Biochemist: The target is a putative decoration protein: MAITEVFTHKQPLGNSDPAHTAYGPGELTASTPAMTPLMLDATSGKLTVWDGAHAGAATGILAVTADQNSAELAFYKSGSFRIEDVLWPSAVTDENIKRNAFAGTAISIV

The starting antibody Fv is: VH: EVTLKESGPALVKPTQTLTLTCTFSGFSGTKSADEVGWIRQPPGKALEWLANIYGNDNKAYNPSLKNRLTISKDTSKNQVVLTMTNMDPVDTATYYCARVEIFGFAVWGQGTMVTVSS VL: DIQMTQSPSSLSASVGDRVTITCLASEDIGLRLAWYQQKPGKAPKLLIYAADLLQSGVPSRFSGSGSGTDYTLTISSLQPEDFATYYCQQDRKFPWTFGGGTKVEIK

The two are predicted to dock like this:
């Protein structure tokens, strides 16, 4: 009862996991398919493909296929995504690394 | 421009160890995205994946050859090295190194033919 | 291991023909499929990656399609330089595996 009463400025407790798209500067090096994990390049601060080597460094999932000419990328900053639907880097075979790739973000791998 | 070139012996005797060097340019080899693989092709046959090495020094090997293969890199020399022990005539093939950019082997060396015979 | 079955193993076609090559994976590879062209004595050349993305510098007459286990390379209007052997490859799981190849010959 109390959760429904606070709908005006307070989110209900529980799994409310809508996928929200954001836009940010990108520096892709080639055509990159939607559902690819992204990270921030430590030097430029722009979005690039998550390398799989920095555990927990993934910050979003590419929402729309883009390429090296895409100055801005559409990406999911939140949502629940099936592990089999994400296009993981080939170097990442450990399911724990995949499931925790977005730890600390609003993205959940299910 | 990314380039790769294989070098090594053209002829190896059975039981010997093969060492192949892939010399690359156009990338540092130190970034996690700097992925290089080795692929071989017996004459007239299909391609066979051997191993990958990553900028963070992670490695993956074809399990059918795992106990015979070692992959390493020396980024100060822009080199990836493949070592294959206990060579046999069935290992006669052209050996390629290649770079992955996003997915797939986007840039290949010209290949080096290795013949294994007595 | 994921087995990749290519068909046909060879085909004969004329310049201008539409050519279709198929690749069947033994399990779902989730669009993790590449196509290569190889001419005699040369290294393979990447044409398509991620099932349908065209590699830079590859002519637009090449296209890829498919999902799950079933994938197709199409050449919309065959050119003289397209007579070659074509290979599919999955990069979903190690070991990465290639199809047996499809040789495209002049009719």

Where do they meet?

Structural biologist: Mostly on target loops, around Ala30 to Pro33, Asp51, and Leu87 to Thr93. HC and LC mark the binder's heavy and light chains, each numbered sequentially. Every structure, gain and loss here is computed rather than measured.

Biochemist: Before I put HC Asn56→Leu on the order sheet, does it hurt binding?

Structural biologist: Yes, predicted binding suffers badly. HC Asn56, in CDR-H2, only grazes target Ala53, yet the variant has no reliable placement. So faint a contact doesn't explain the loss.

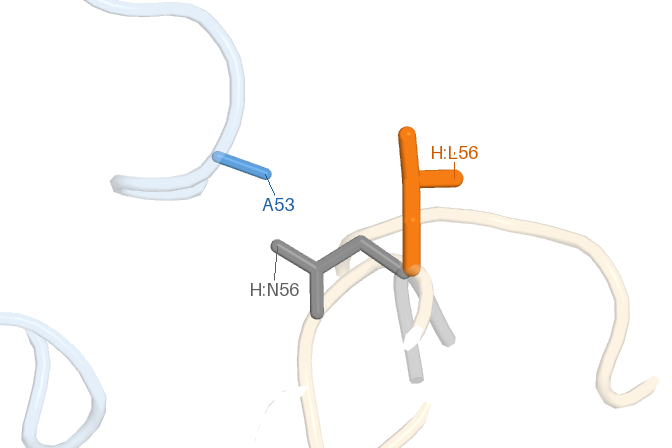
HC Asn56→Leu overlaid on the earlier pose near target Ala53, with the old side chain gray, the new orange and the target blue. Only one of the repeated predictions is pictured each time, with dashes for its possible hydrogen bonds; some don't hold up in repeat predictions, and the text doesn't count them.

Biochemist: What's the effect of HC Tyr54→Glu?

Structural biologist: Negative, and predicted to be strongly so. This CDR-H2 tyrosine hydrogen-bonds to target Ser90 and rests against Ala91. With glutamate, no clear binding mode emerges, perhaps because a charge replaces a broad packing surface.

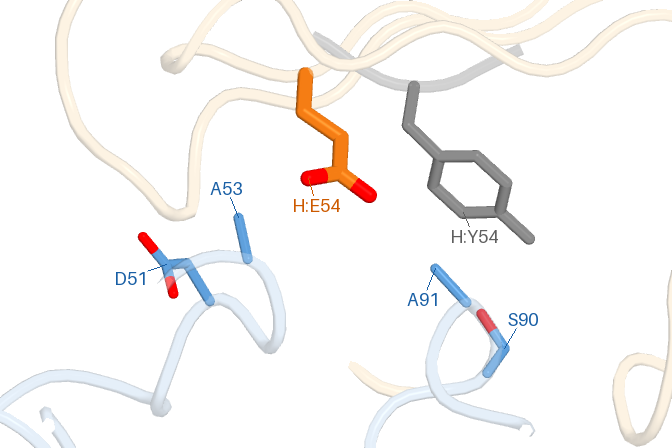
HC Tyr54→Glu with target Asp51, Ala53, Ser90 and Ala91.

Biochemist: Should HC Tyr54→Leu/HC Phe103→Leu be considered a gain-of-binding variant?

Structural biologist: No, it loses much predicted binding. The rings met target Ser90 and Ala91 and, from CDR-H3, Pro33. The variant can't be placed with confidence, which suggests hydrophobicity alone is insufficient at one or both positions.

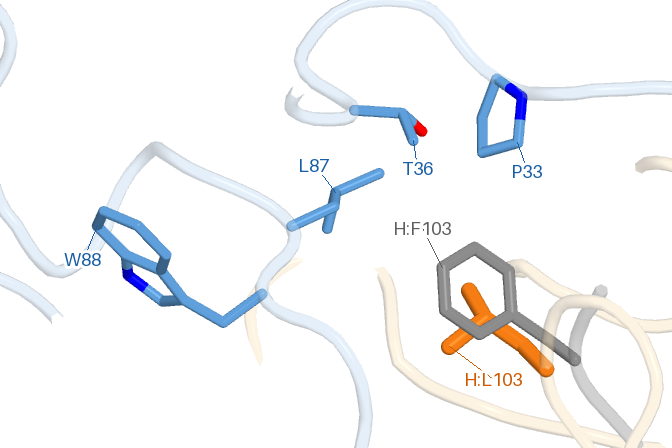
HC Phe103→Leu with target Pro33, Thr36, Leu87 and Trp88.

Biochemist: Does HC Phe103→Tyr hurt binding?

Structural biologist: Yes, severely, by prediction. Phenylalanine lies against target Pro33, and adding just a hydroxyl leaves the complex uncertain. Burying a polar group there may be costly.

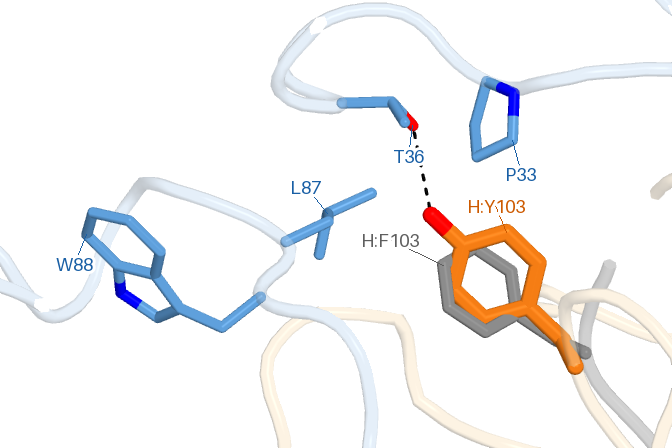
HC Phe103→Tyr with target Pro33, Thr36, Leu87 and Trp88.

Biochemist: What's the effect of HC Ser32→Gly/LC Phe94→Ile?

Structural biologist: Negative, as modelled. The CDR-H1 serine touched target Asp51, and the CDR-L3 phenylalanine covered target Ser90 and Thr93. Both swaps remove packing surface, but without a trustworthy structure that explanation is tentative.

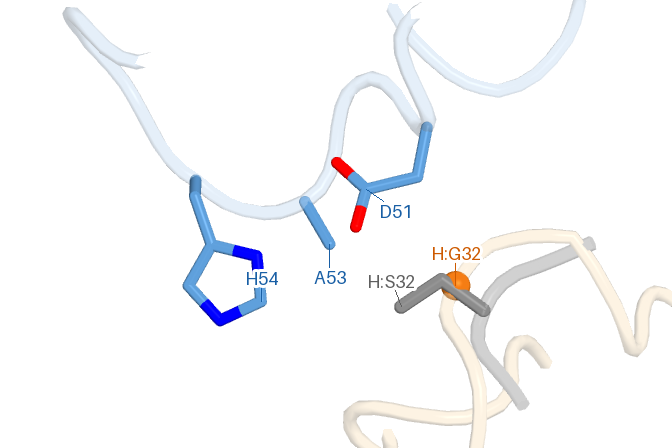
HC Ser32→Gly with target Asp51, Ala53 and His54.

Biochemist: Is HC Ala60→Lys/LC Gly30→His a gain-of-binding variant?

Structural biologist: Yes, it gains predicted binding and replaces the start as the current lead. HC Ala60 in CDR-H2 had no stable contact, whereas lysine reaches target Thr93, packing and hydrogen-bonding there. LC Gly30 in CDR-L1 only brushed target Leu87, whereas histidine lies against Glu84 and bonds to its backbone. Longer polar side chains seem to extend the interface, though either swap could carry the gain.

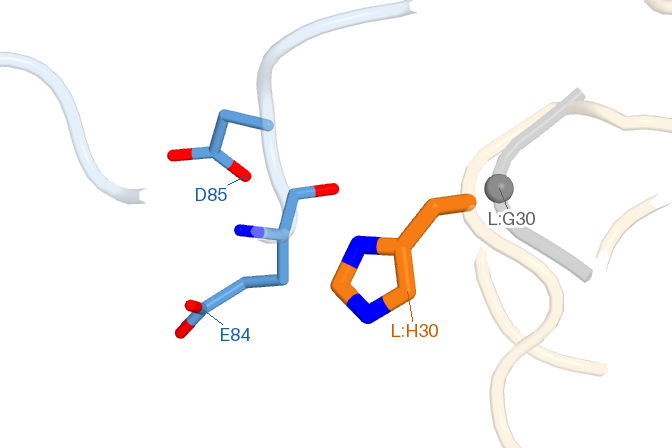
LC Gly30→His with target Glu84 and Asp85.

Biochemist: Before I order HC Tyr54→Phe/HC Lys60→Asp on that lead, does it hurt?

Structural biologist: Yes, expected binding falls sharply, with no dependable pose. Phenylalanine keeps the ring that met target Ala91 but lacks the hydroxyl. Aspartate reverses lysine's charge and is probably too short to reach target Thr93.

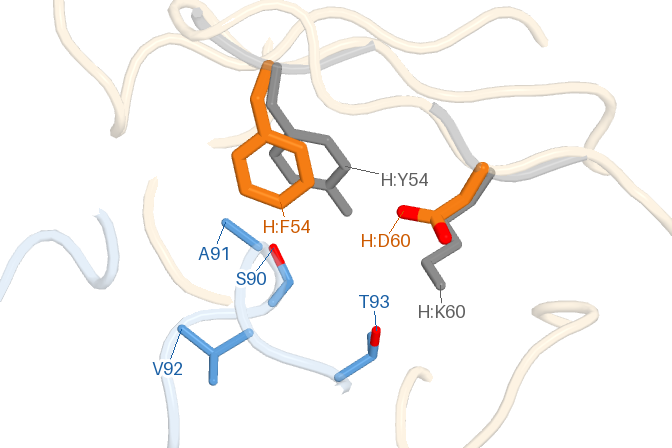
HC Tyr54→Phe/HC Lys60→Asp overlaid on the earlier pose, with target Ser90 to Thr93.

Biochemist: And HC Ser32→Met/LC Trp96→Gln?

Structural biologist: Negative, with a large computed loss. In the current lead, the serine sits against target Ala53 and the CDR-L3 tryptophan against target Ser90. The variant's placement is unresolved; methionine may crowd its spot, or glutamine may poorly replace the broad indole.

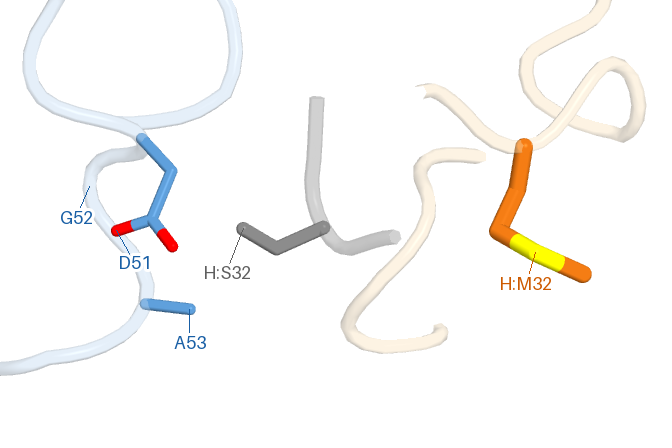
HC Ser32→Met overlaid on the earlier pose, with target Asp51, Gly52 and Ala53.

Biochemist: Does HC Ile102→Phe/LC Arg32→Leu count as a gain?

Structural biologist: No, predicted binding drops steeply. The CDR-H3 isoleucine skimmed target Ala30 to Thr32, while phenylalanine reaches Val49. In CDR-L1, leucine meets target Leu87 but gives up arginine's hydrogen bond to the Trp88 backbone. The new hydrophobic contacts may not repay that bond.

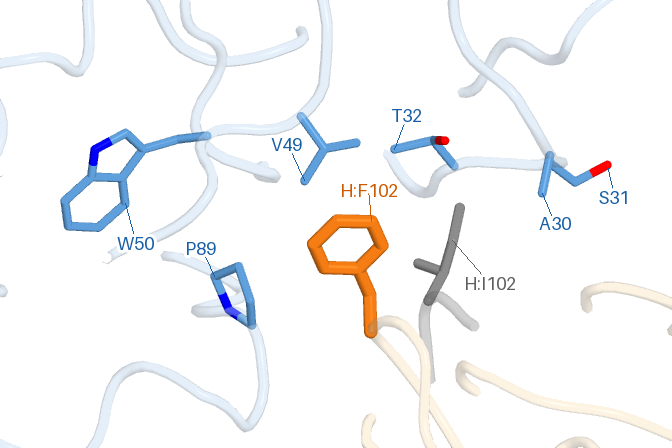
HC Ile102→Phe with target Ala30 to Thr32 and Val49.

Biochemist: Would HC Glu35→Tyr/LC Phe94→Glu hurt binding?

Structural biologist: Yes, modelled binding suffers. In CDR-H1, tyrosine trades glutamate's hydrogen bond to target Ser90 for packing against Ser90 and Ala91, while LC Glu94 still touches target Thr93. LC Asp91 and the HC Ile102 backbone gain bonds to target Ser90, and that isoleucine also meets target Val49, so the contacts don't readily explain the loss.

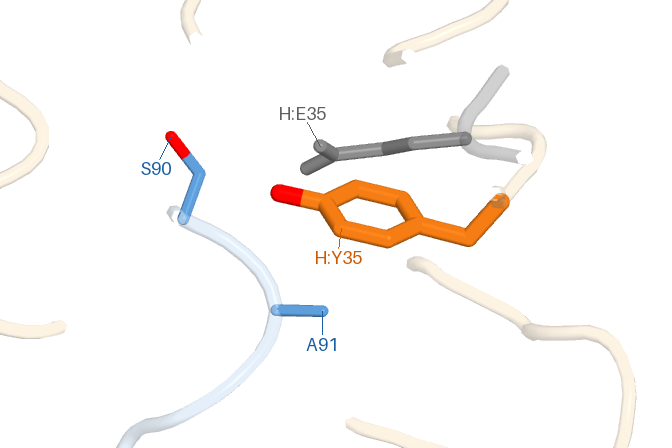
HC Glu35→Tyr with target Ser90 and Ala91.

Biochemist: What's the effect of HC Ala33→Asn?

Structural biologist: Positive in the prediction, so it joins the current lead. This CDR-H1 alanine hardly reached target Asp51, while asparagine settles against it. A slightly longer, polar side chain plausibly suits that acidic neighbor.

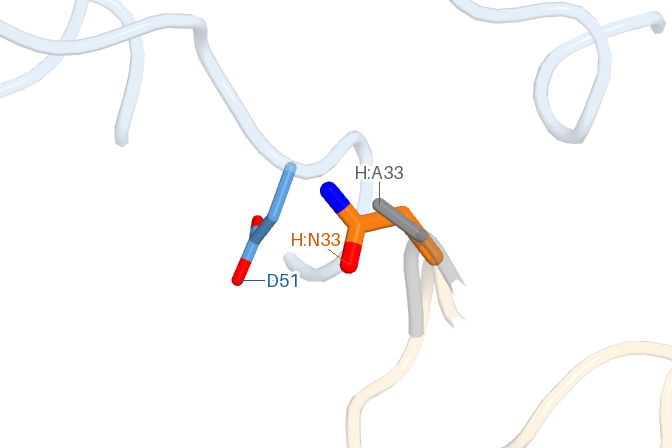
HC Ala33→Asn with target Asp51.

Biochemist: Should HC Gly29→Leu/LC Leu53→Val be considered a gain?

Structural biologist: Yes, computed binding improves, and both swaps carry forward. HC position 29, in CDR-H1, has no lasting target contact either way. In CDR-L2, valine keeps target Ser31 and Pro33 but releases Thr32. Elsewhere, HC Ser32 gains a hydrogen bond to the target Asp51 backbone, and LC His30 loses its bond to target Glu84. The loops may settle differently, but the contacts give no clear cause.

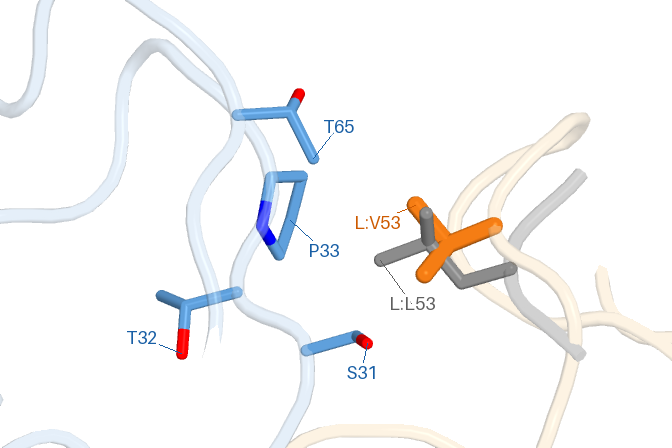
LC Leu53→Val with target Ser31, Thr32 and Pro33.

Biochemist: Before HC Asn33→Trp/LC Arg92→Tyr goes on the order sheet, does it hurt?

Structural biologist: Yes, predicted binding suffers greatly. Tryptophan still contacts target Asp51. The CDR-L3 arginine lay along target Glu84 and bonded to its backbone, whereas tyrosine scarcely reaches it. HC Tyr54 also loses its bond to target Ser90. Those losses may outweigh new packing between HC Lys60 and target Thr93.

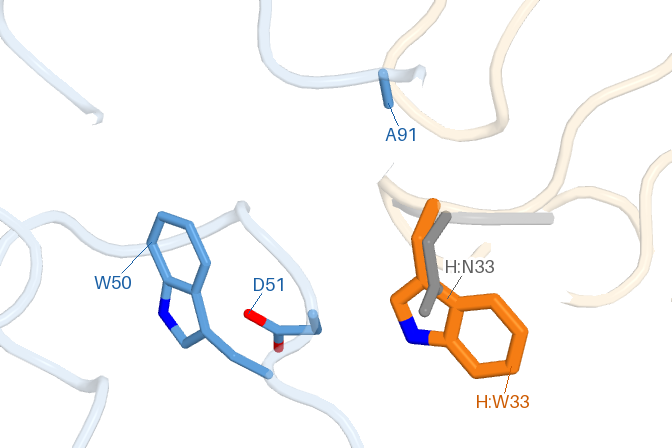
HC Asn33→Trp with target Trp50, Asp51 and Ala91.

Biochemist: How does HC Phe103→Leu/LC Arg92→Glu fare?

Structural biologist: Worse, by prediction. Phenylalanine covered target Pro33 and Leu87; leucine merely brushes Trp88 and Ser90. Glutamate loses arginine's hold on target Glu84, possibly through charge repulsion. In this round too, HC Lys60 gains packing against target Thr93 while HC Tyr54 lets go of target Ser90.

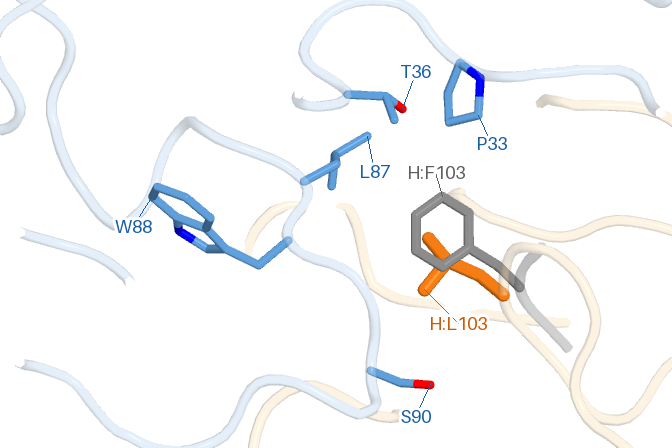
HC Phe103→Leu with target Pro33, Leu87, Trp88 and Ser90.

Biochemist: Is HC Ser32→Arg/HC Phe103→Asn a gain-of-binding variant?

Structural biologist: No, the expected loss is large. Arginine keeps serine's contacts with target Asp51 and Ala53, adding packing and a backbone bond at Gly52. Asparagine abandons target Pro33 and Leu87 and only grazes Ser31, which LC Val53 releases. HC Ile102 and LC Tyr49 pick up target Pro33, and HC Asn33 bonds to the target Trp50 backbone, but these additions apparently can't replace the ring.

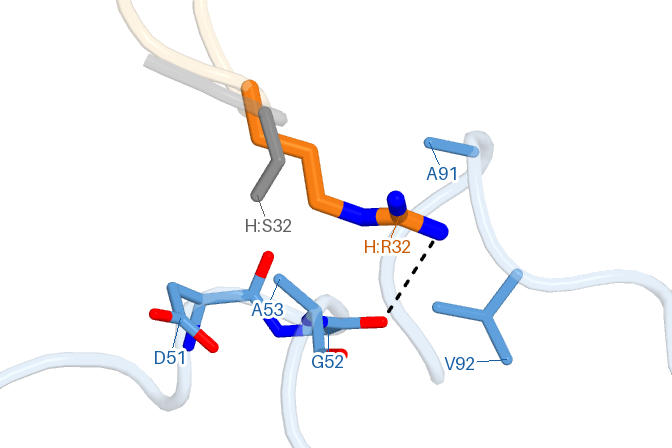
HC Ser32→Arg with target Asp51, Gly52 and Ala53.

Biochemist: Does HC Phe103→Trp hurt binding?

Structural biologist: Yes, predicted binding suffers. Tryptophan keeps target Pro33, exchanges Leu87 for Thr32, Thr36 and Pro89, and bonds to the Trp88 backbone. HC Glu35 and HC Ile102 also gain contacts around target Ser90. However, HC Tyr54 loses target Ser90 and HC Asn33 loses target Asp51, so the larger ring may gain its contacts by displacing other loops.

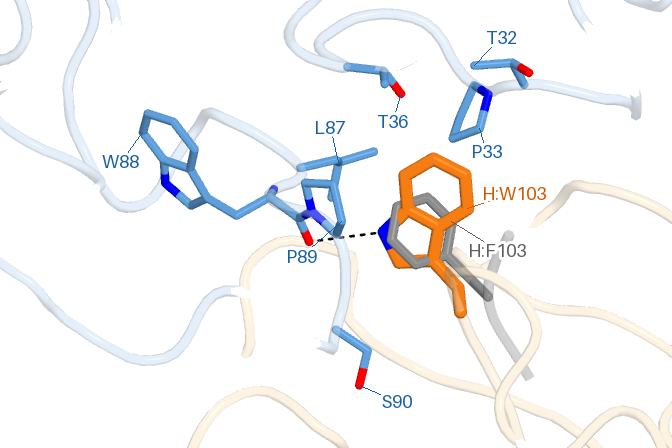
HC Phe103→Trp with target Thr32, Pro33, Thr36, Trp88 and Pro89.

Biochemist: Which design comes out best overall?

Structural biologist: The one carrying HC Gly29→Leu/HC Ala33→Asn/HC Ala60→Lys/LC Gly30→His/LC Leu53→Val. It has a confidently modelled interface and is predicted to bind far better than the start: VH: EVTLKESGPALVKPTQTLTLTCTFSGFSLTKSNDEVGWIRQPPGKALEWLANIYGNDNKKYNPSLKNRLTISKDTSKNQVVLTMTNMDPVDTATYYCARVEIFGFAVWGQGTMVTVSS VL: DIQMTQSPSSLSASVGDRVTITCLASEDIHLRLAWYQQKPGKAPKLLIYAADVLQSGVPSRFSGSGSGTDYTLTISSLQPEDFATYYCQQDRKFPWTFGGGTKVEIK

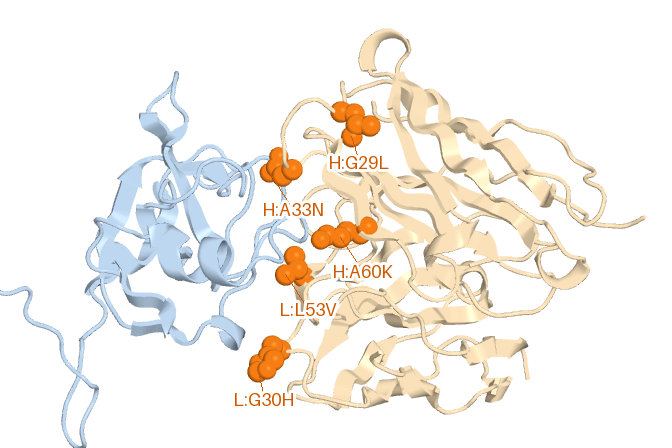
The final complex, target pale blue and binder pale orange, with side chains that differ from the start as orange spheres.

Biochemist: So what does this target want from a binder?

Structural biologist: The predictions favor phenylalanine at HC 103, against target Pro33 and Leu87, with LC Tyr49, LC Ala50 and a compact LC Val53 covering target Ser31 and Pro33. Around target Ser90, they favor hydrogen bonds from HC Glu35 and HC Tyr54 and aromatic packing from LC Trp96, with LC Phe94 nearby on target Thr93. LC Arg32 and LC Arg92 supply long hydrogen-bond donors to the target backbone at Trp88 and Glu84.

Polar side chains appear to suit the rest: HC Ser32 and HC Asn33 at target Asp51, HC Lys60 at target Thr93, and LC His30 at target Glu84. Many of these preferences rest on paired swaps, and among the gains only HC Asn33 is isolated.

The predictions argue against resizing HC Phe103 or making it polar, putting glutamate at HC 54 or leucine at HC 56, and trading established hydrogen bonds for extra bulk.